Designing a minibinder against a YbaB/EbfC family protein

The target is a YbaB/EbfC family DNA-binding protein from Micromonosporaceae.

Target sequence: MTSPLHDKIEQAYAEFEQKKLAIAEVKQELSTAQTTVTAKNRALTVIVDGRGDLVEVKFPTNSYRTMAPAELGNLLVETLKTARDQARGQAANAYQKLLPPGLPIKDMLNGTVNFDEMMREAMRSVNEPFPGSRRAAGEGTTDGR

Starting binder sequence: DEKKRKLRELLDELIEEMEKLIEEFEEHGEFSEEKEEEFIRLARLFLFVLMIMLIFFDDFTDEEIKELEEFRDELRRILRRLER

Here is the predicted structure of the unmutated complex.
Amino acid sequence: MTSPLHDKIEQAYAEFEQKKLAIAEVKQELSTAQTTVTAKNRALTVIVDGRGDLVEVKFPTNSYRTMAPAELGNLLVETLKTARDQARGQAANAYQKLLPPGLPIKDMLNGTVNFDEMMREAMRSVNEPFPGSRRAAGEGTTDGR
Amino acid sequence: DEKKRKLRELLDELIEEMEKLIEEFEEHGEFSEEKEEEFIRLARLFLFVLMIMLIFFDDFTDEEIKELEEFRDELRRILRRLER
């Protein structure tokens, strides 16, 4: 008869193994996905893959010929940002089903989350005393957390 | 690549902390309630870090995949020691 602790850890491990398979499946689906965004003036269309990486730029009209180079470059950047945001939103939705609610997965995919600090904070919370035991307030700031 | 290295270091640290708790368990024959909760948190954090690595890094080599599988197997070995 295994202990309740052992059973809890084995269950977590089994859940991880199932989620590992689901993650591989989501990655496969995203590898073939594409998001297409056309600029409002229709001068260009951007296609990105499921990771938000640029696949193709098309020029569906001749509007680009009357744009200054800087104007066209700015339009490309804005259109790409829109396409990338849409693609990463779809990816975040797919991954959110596999992860605890409340994780900022879209921001993590965008690289706007301090990934190392998030992981170090999780590590430190494991080492904290029980709630009601006063150690953290006496030891200083949460800056590196 | 730098992020992968830092996450691997974190996995090693979690294994080391879990091994310290297991050595204490093996010496005394049981965990206190506090130590049990700490071990559960370490194990769940370990699995969470593995999950995050799988999601955010698309370019694992075959060798890196083997390394992740070795981390998974290490946790399994630690769990078997806890049963005994």

Every structure and binding outcome described here is predicted by computation, and none has been measured.

Round 1 swaps Glu83→Phe, near the binder's C-terminus, and gives a better predicted binder. The glutamate hydrogen-bonds to the target's His6. The phenylalanine gives up that bond but lies against target Leu5, His6 and Ile9, and covering this largely hydrophobic patch probably repays the loss. The variant becomes the parent, the design on which further swaps are made.

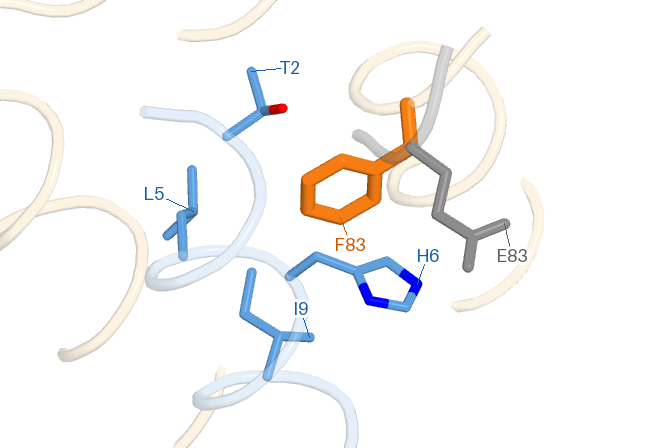
Glu83→Phe beside target Leu5, His6 and Ile9, with the old side chain gray, the new one orange and target residues blue. Throughout, dashed lines are the polar contacts of just the one model drawn; the text goes by what most predictions agree on, which may be fewer bonds.

Round 2 combines Leu54→Phe in the binder's helix 2 with Leu75→Ile in helix 3, and predicted binding is sharply reduced. In the parent, Leu54 rests on target Lys20 and Leu75 on target Tyr13. The variant cannot be placed reliably on the target, so there are no new contacts to interpret. Either the bulkier ring or the β-branched isoleucine could be responsible, and both leucines stay.

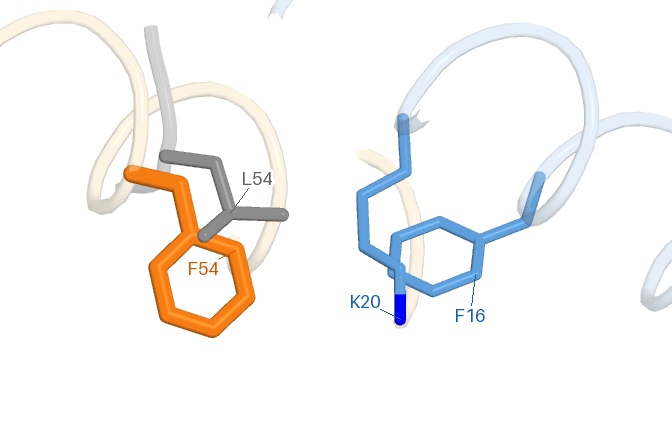
Leu54→Phe with target Phe16 and Lys20.

Round 3 pairs Met51→Leu in helix 2 with Arg72→Gln in helix 3, and the modelled interaction gets stronger. Leucine keeps methionine's contacts with target Phe16, Lys19 and Ile23, trading Leu99 for Lys20. Arg72 holds a positive charge close to that same lysine, whereas the neutral glutamine hydrogen-bonds to target Tyr13, Glu17 and Lys20 and touches Phe16. Relief of repulsion is a plausible contribution, though neither swap is tested alone. Both pass into the parent.

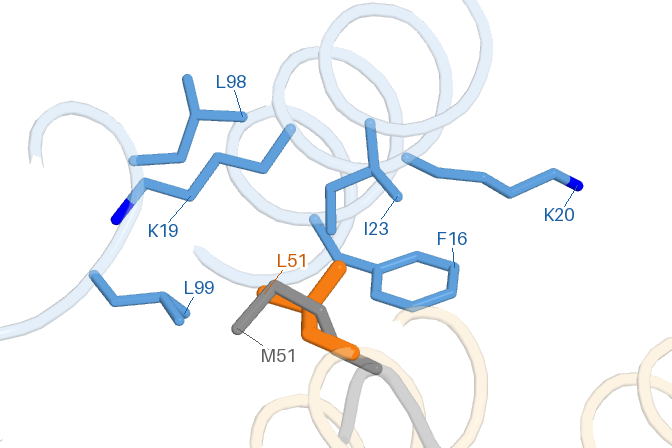
Met51→Leu among target Phe16, Lys19, Lys20, Ile23 and Leu99.

In round 4, Glu36→Asp and Ile55→Leu, both in helix 2, leave predicted binding essentially unchanged. The shorter acid still reaches target Leu5. Leucine sits where isoleucine did, against target Ile23, Tyr95 and Leu99, and keeps the backbone hydrogen bond to Lys27, so this hydrophobic site seems to accept either shape. Neither swap is kept.

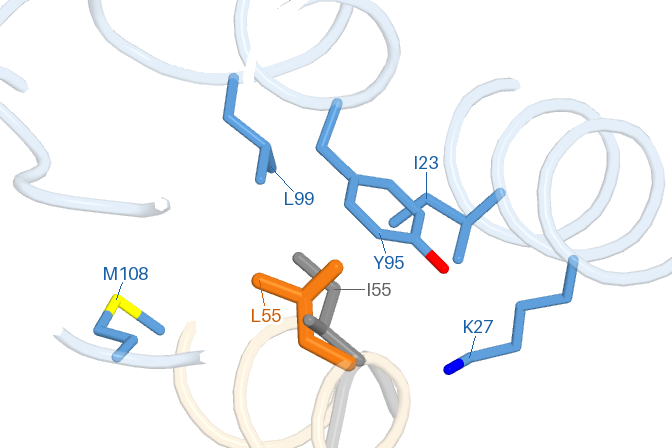
Ile55→Leu with target Ile23, Lys27, Tyr95 and Leu99.

Round 5 brings Glu36→Trp and Arg44→Trp into helix 2, and the result is a poorer predicted binder. Trp36 still meets target Leu5, while Trp44 adds target Ala12 and Pro131 to the arginine's contact with Phe130. However, the binder's Phe31 and Leu82 both lose touch with Leu5. The large rings may disturb the fit at this end more than they add to it, and the parent stands.

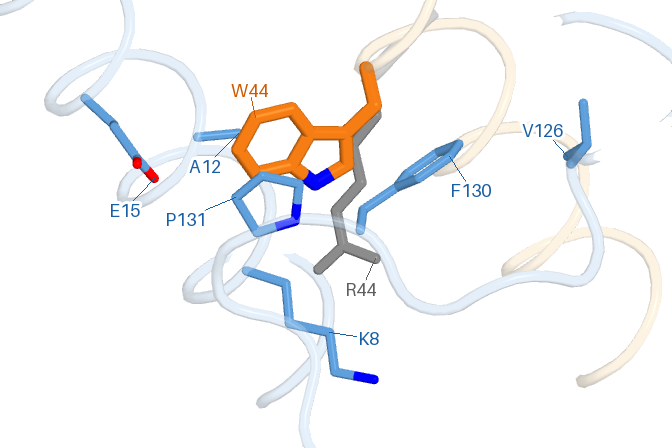
Arg44→Trp with target Ala12, Phe130 and Pro131.

Round 6 tries Lys3→Glu in helix 1 and Phe57→Ala in the loop after helix 2, with no appreciable change in predicted binding. Residue 3 only grazes the target near Gly111, whichever charge it carries. Residue 57 bonds to target Lys27 through its backbone, which alanine does equally well without a ring. The parent is retained.

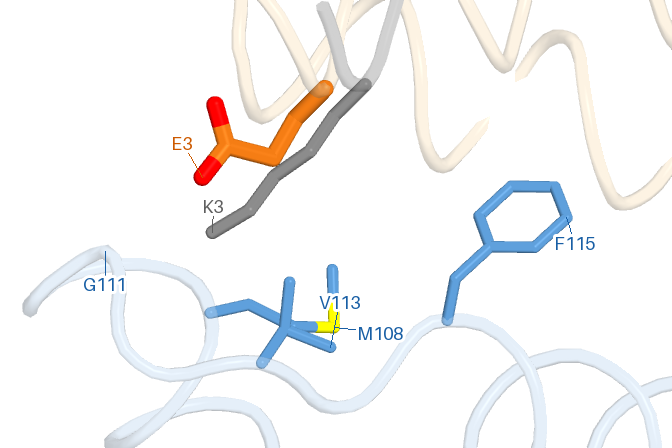
Lys3→Glu near target Gly111, Val113 and Phe115.

Round 7, with Leu7→Ile in helix 1 and Gln72→Ile in helix 3, is level with the parent by the score. Ile7 keeps target Phe115 and adds Met119. Ile72 stays against target Phe16 but cannot make glutamine's hydrogen bonds to Tyr13, Glu17 and Lys20. Unless the swaps offset each other, those bonds matter less than their appearance in round 3 suggests. Neither is adopted.

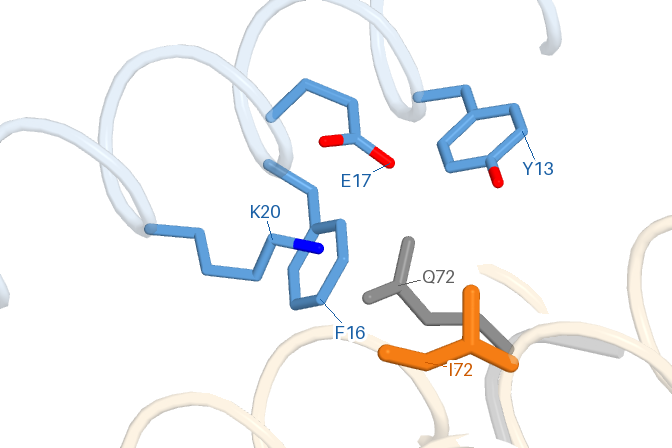
Gln72→Ile with target Tyr13, Phe16, Glu17 and Lys20.

Round 8 makes Glu34→Asn and Ile40→Leu in helix 2, and the modelled interaction holds steady. Residue 34 has no lasting contact with the target in either form. Leu40 adds target Ile9 to isoleucine's Leu5 and Lys8, while the binder's Leu82 slips off Leu5. This looks like an even exchange of hydrophobic contact, and the parent stays.

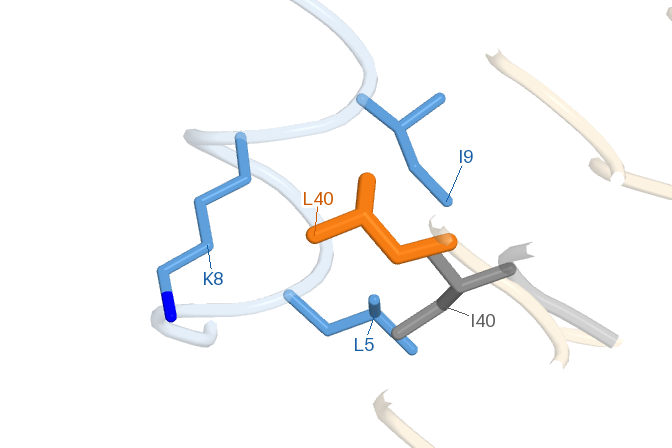
Ile40→Leu beside target Leu5, Lys8 and Ile9.

In round 9, Leu10→Asn in helix 1 and Arg41→Met in helix 2 make little difference to predicted binding. Asparagine still lies against target Met119, so that contact does not appear to need a hydrophobic side chain. Arginine and methionine both merely brush the target around Val126 and Asn127. The pair is set aside.

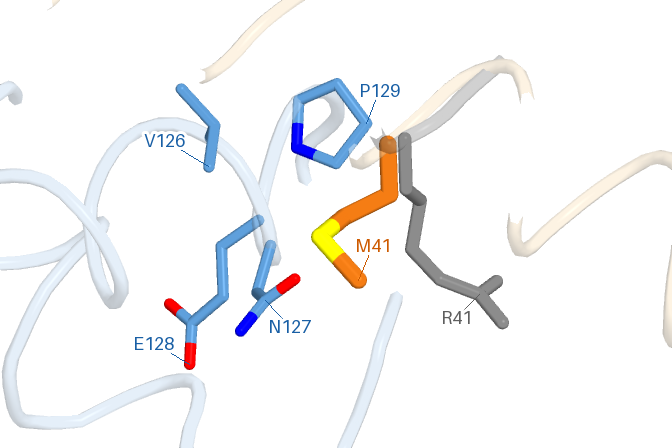
Arg41→Met near target Val126, Asn127, Glu128 and Pro129.

Round 10 tests the loop swap Phe57→Leu alone, and predicted binding is unchanged. The backbone hydrogen bond to target Lys27 fades to a glancing contact, while the neighboring binder residue Asp58 gains a backbone bond to target Arg51. The loop seems able to shift its attachment at little cost. Phe57 remains.

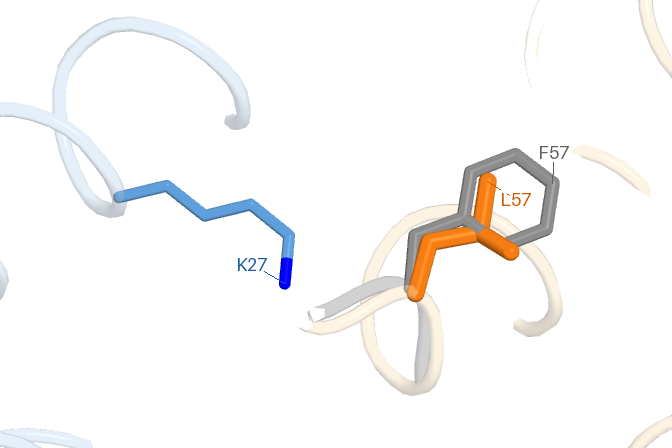
Phe57→Leu next to target Lys27.

Round 11 introduces Leu79→Ile in helix 3, giving neither a better nor a poorer predicted binder. Isoleucine preserves the contact with target Ile9 and also reaches Tyr13. Either aliphatic side chain apparently serves here, and the parent keeps its leucine.

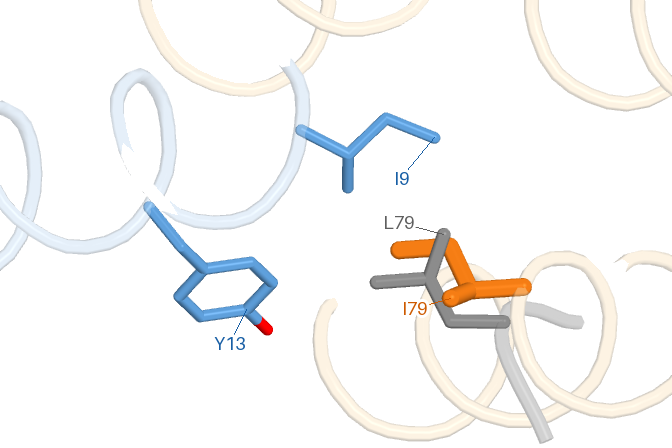
Leu79→Ile with target Ile9 and Tyr13.

With Asp58→Glu in round 12, the modelled interaction is about as strong as before. In this loop position the aspartate only skims target Arg51, and the glutamate forms a backbone hydrogen bond to it. The charge is the same and the extra length brings no evident benefit, so the swap is dropped.

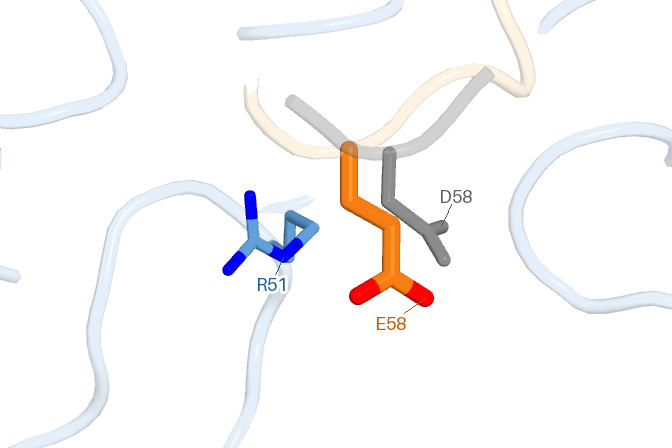
Asp58→Glu beside target Arg51.

Round 13 combines Glu30→Thr, in the loop before helix 2, with Arg41→Lys, and predicted binding stays where it was. Neither version of residue 30 engages the target consistently. Lys41 retains the positive charge and, like arginine, makes only fleeting contact with target Val126 and Asn127. Both positions look peripheral, and the parent continues.

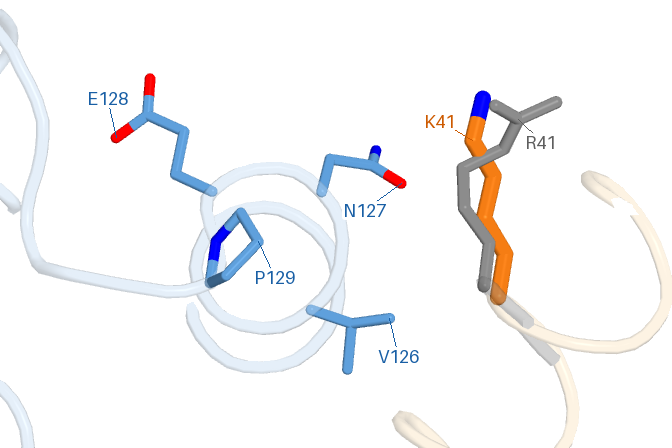
Arg41→Lys near target Val126, Asn127, Glu128 and Pro129.

Round 14 returns to Leu7→Ile, now with Glu36→Asn, and again matches the parent by the score. Ile7 sits on target Phe115 as leucine does, this time without reaching Met119. Asn36 keeps the contact with target Leu5, suggesting that the negative charge there is dispensable. Neither swap goes forward.

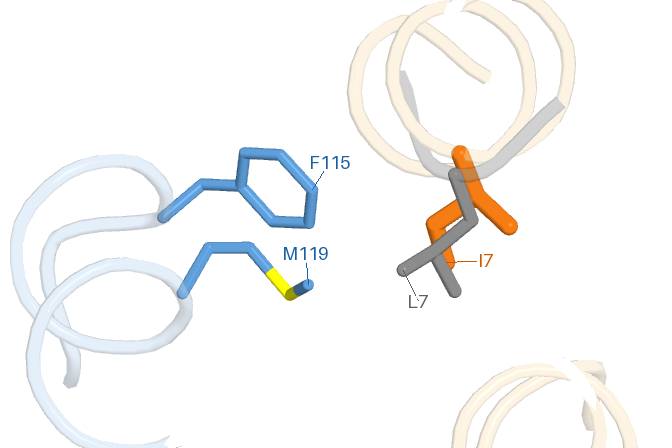
Leu7→Ile with target Phe115 and Met119.

In round 15, Ala43→Ser in helix 2 and Phe57→Asp are predicted neither to improve nor to impair binding. Serine, like alanine, is at the very edge of contact with target Ile9. Asp57 keeps the backbone bond to target Lys27 but forms no salt bridge with it, despite the complementary charge. The parent is unaltered.

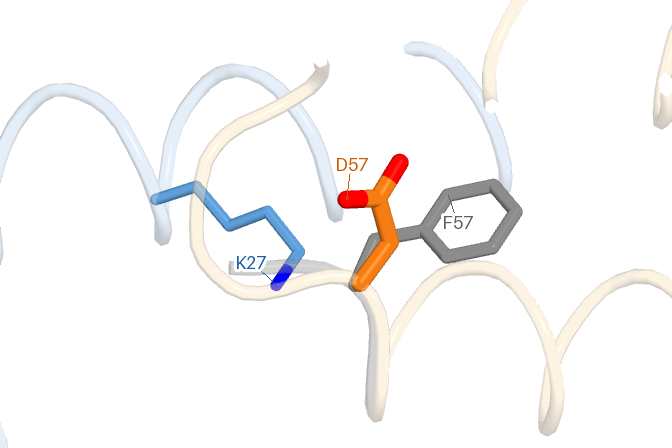
Phe57→Asp next to target Lys27.

Round 16 makes the single swap Leu51→Phe, which is predicted to impair binding. The ring keeps target Phe16, Lys19 and Ile23 and extends to Leu98 and Leu99, but leaves Lys20. Nearby, the binder's Leu54 moves from target Ile23 to Phe16, and its Gln72 loses the hydrogen bond to Lys20. Phenylalanine is probably too bulky for this site, reaching further at its neighbors' expense. Leu51 stays.

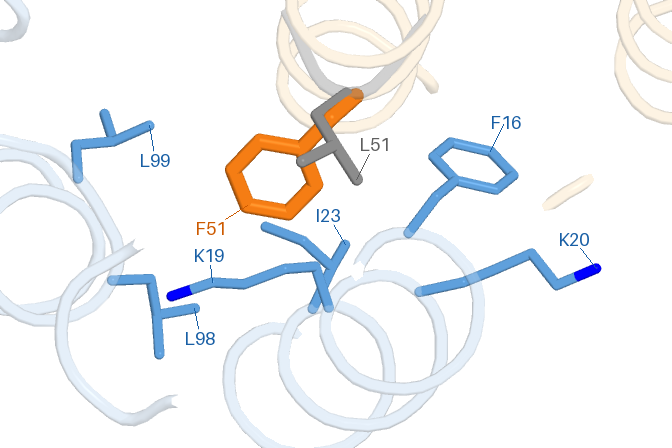
Leu51→Phe among target Phe16, Lys19, Lys20, Ile23, Leu98 and Leu99.

Round 17 pairs Leu10→Gln in helix 1 with Phe48→Met in helix 2, and predicted binding is improved. Glutamine maintains the contact with target Met119. Methionine keeps only Pro100 of the ring's target partners, releasing Leu103 and Ala122, but other binder residues close in: Lys3 on target Val113, Arg44 on Val126 and Val49 on Met119. A slimmer, more flexible residue 48 may let the helices settle closer, although its effect cannot be separated from that of Gln10. This variant becomes the parent.

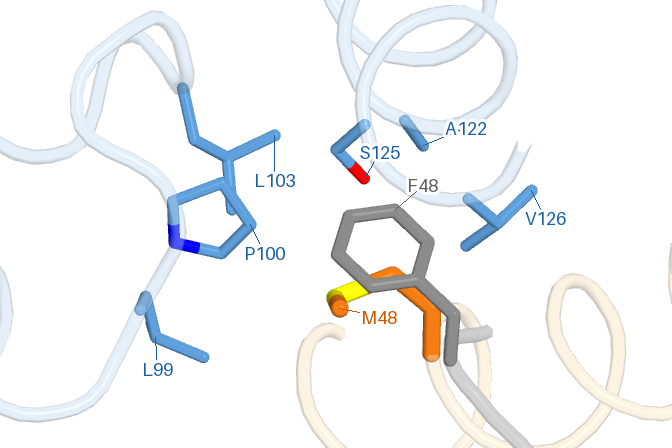
Phe48→Met with target Pro100, Leu103, Ala122 and Val126.

Round 18 applies Phe57→Met to the new parent, and the modelled interaction is no stronger or weaker. The backbone hydrogen bond to target Lys27 persists. As with alanine, leucine and aspartate, the side chain seems to count for little, and the swap is not kept.

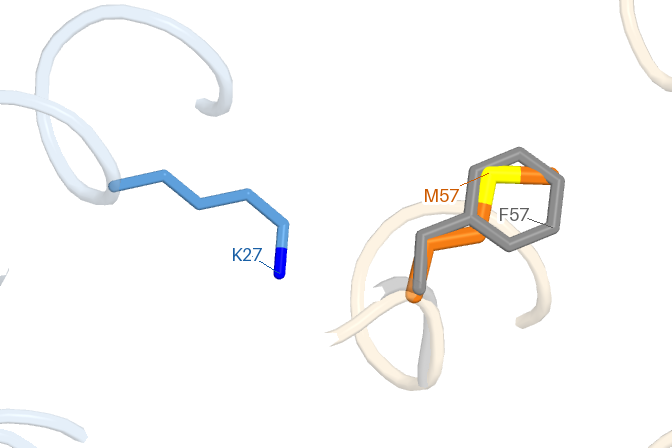
Phe57→Met next to target Lys27.

Round 19 makes Ile55→Val and Phe56→Leu at the end of helix 2, leaving predicted binding about the same. Valine retains target Tyr95 and the backbone bond to Lys27, exchanging Met108 for Ile23. Leu56 keeps target Met108 but loses Met118. Somewhat smaller hydrophobic residues appear sufficient here, without offering an advantage, so the parent stands.

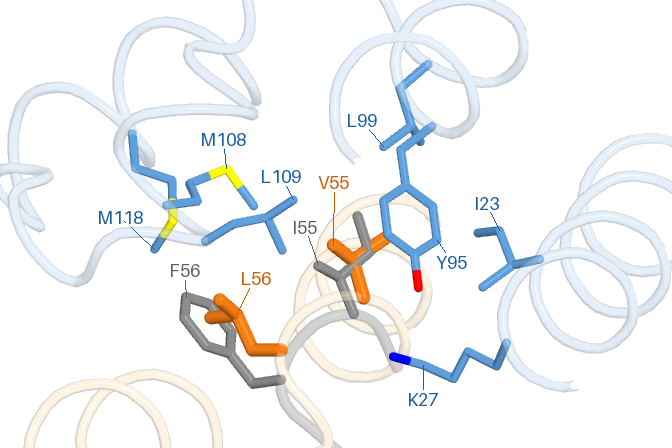
Ile55→Val and Phe56→Leu with target Ile23, Lys27, Tyr95, Met108 and Met118.

The best design overall is the one from round 17, carrying Leu10→Gln, Phe48→Met, Met51→Leu, Arg72→Gln and Glu83→Phe. It is a far better predicted binder than the start, and its interface is modelled with confidence.

Final binder sequence: DEKKRKLREQLDELIEEMEKLIEEFEEHGEFSEEKEEEFIRLARLFLMVLLIMLIFFDDFTDEEIKELEEFQDELRRILRRLFR

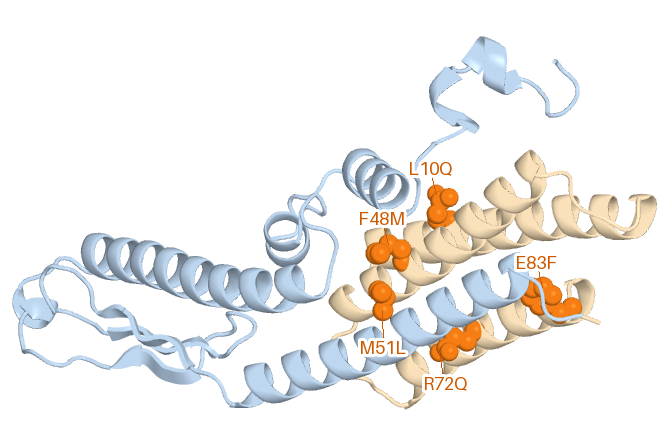
The final complex, with the target pale blue, the binder pale orange and side chains that differ from the start as orange spheres.

The predictions favor a mostly hydrophobic binding face, centered on helix 2, with side chains of moderate size. Binder Leu47, Leu50, Leu51 and Leu54 follow the target helix from Ala12 to Ile23, while Leu45, Met48, Val49 and Ile52 meet the stretches around target Pro100 and Met119. Positions 55 and 56 cover target Tyr95 and Met108 and accept several hydrophobic shapes. An aromatic ring pays off at binder position 83, over target Leu5, His6 and Ile9, supported by aliphatic residues at 40 and 79.

Around that core, the models favor an uncharged residue at binder position 72 near target Lys20, and glutamine at 10 together with methionine at 48, though these preferences come from paired swaps. The binder's loop offers its backbone to target Lys27 and, in the final model, Asp58 and Asp59 to target Arg51. Binder positions 30, 34, 41 and 57 tolerate the side chains tried. What the predictions argue against is mainly added bulk along helix 2: phenylalanine at 51, tryptophans at 36 and 44 together, and above all phenylalanine at 54 combined with isoleucine at 75.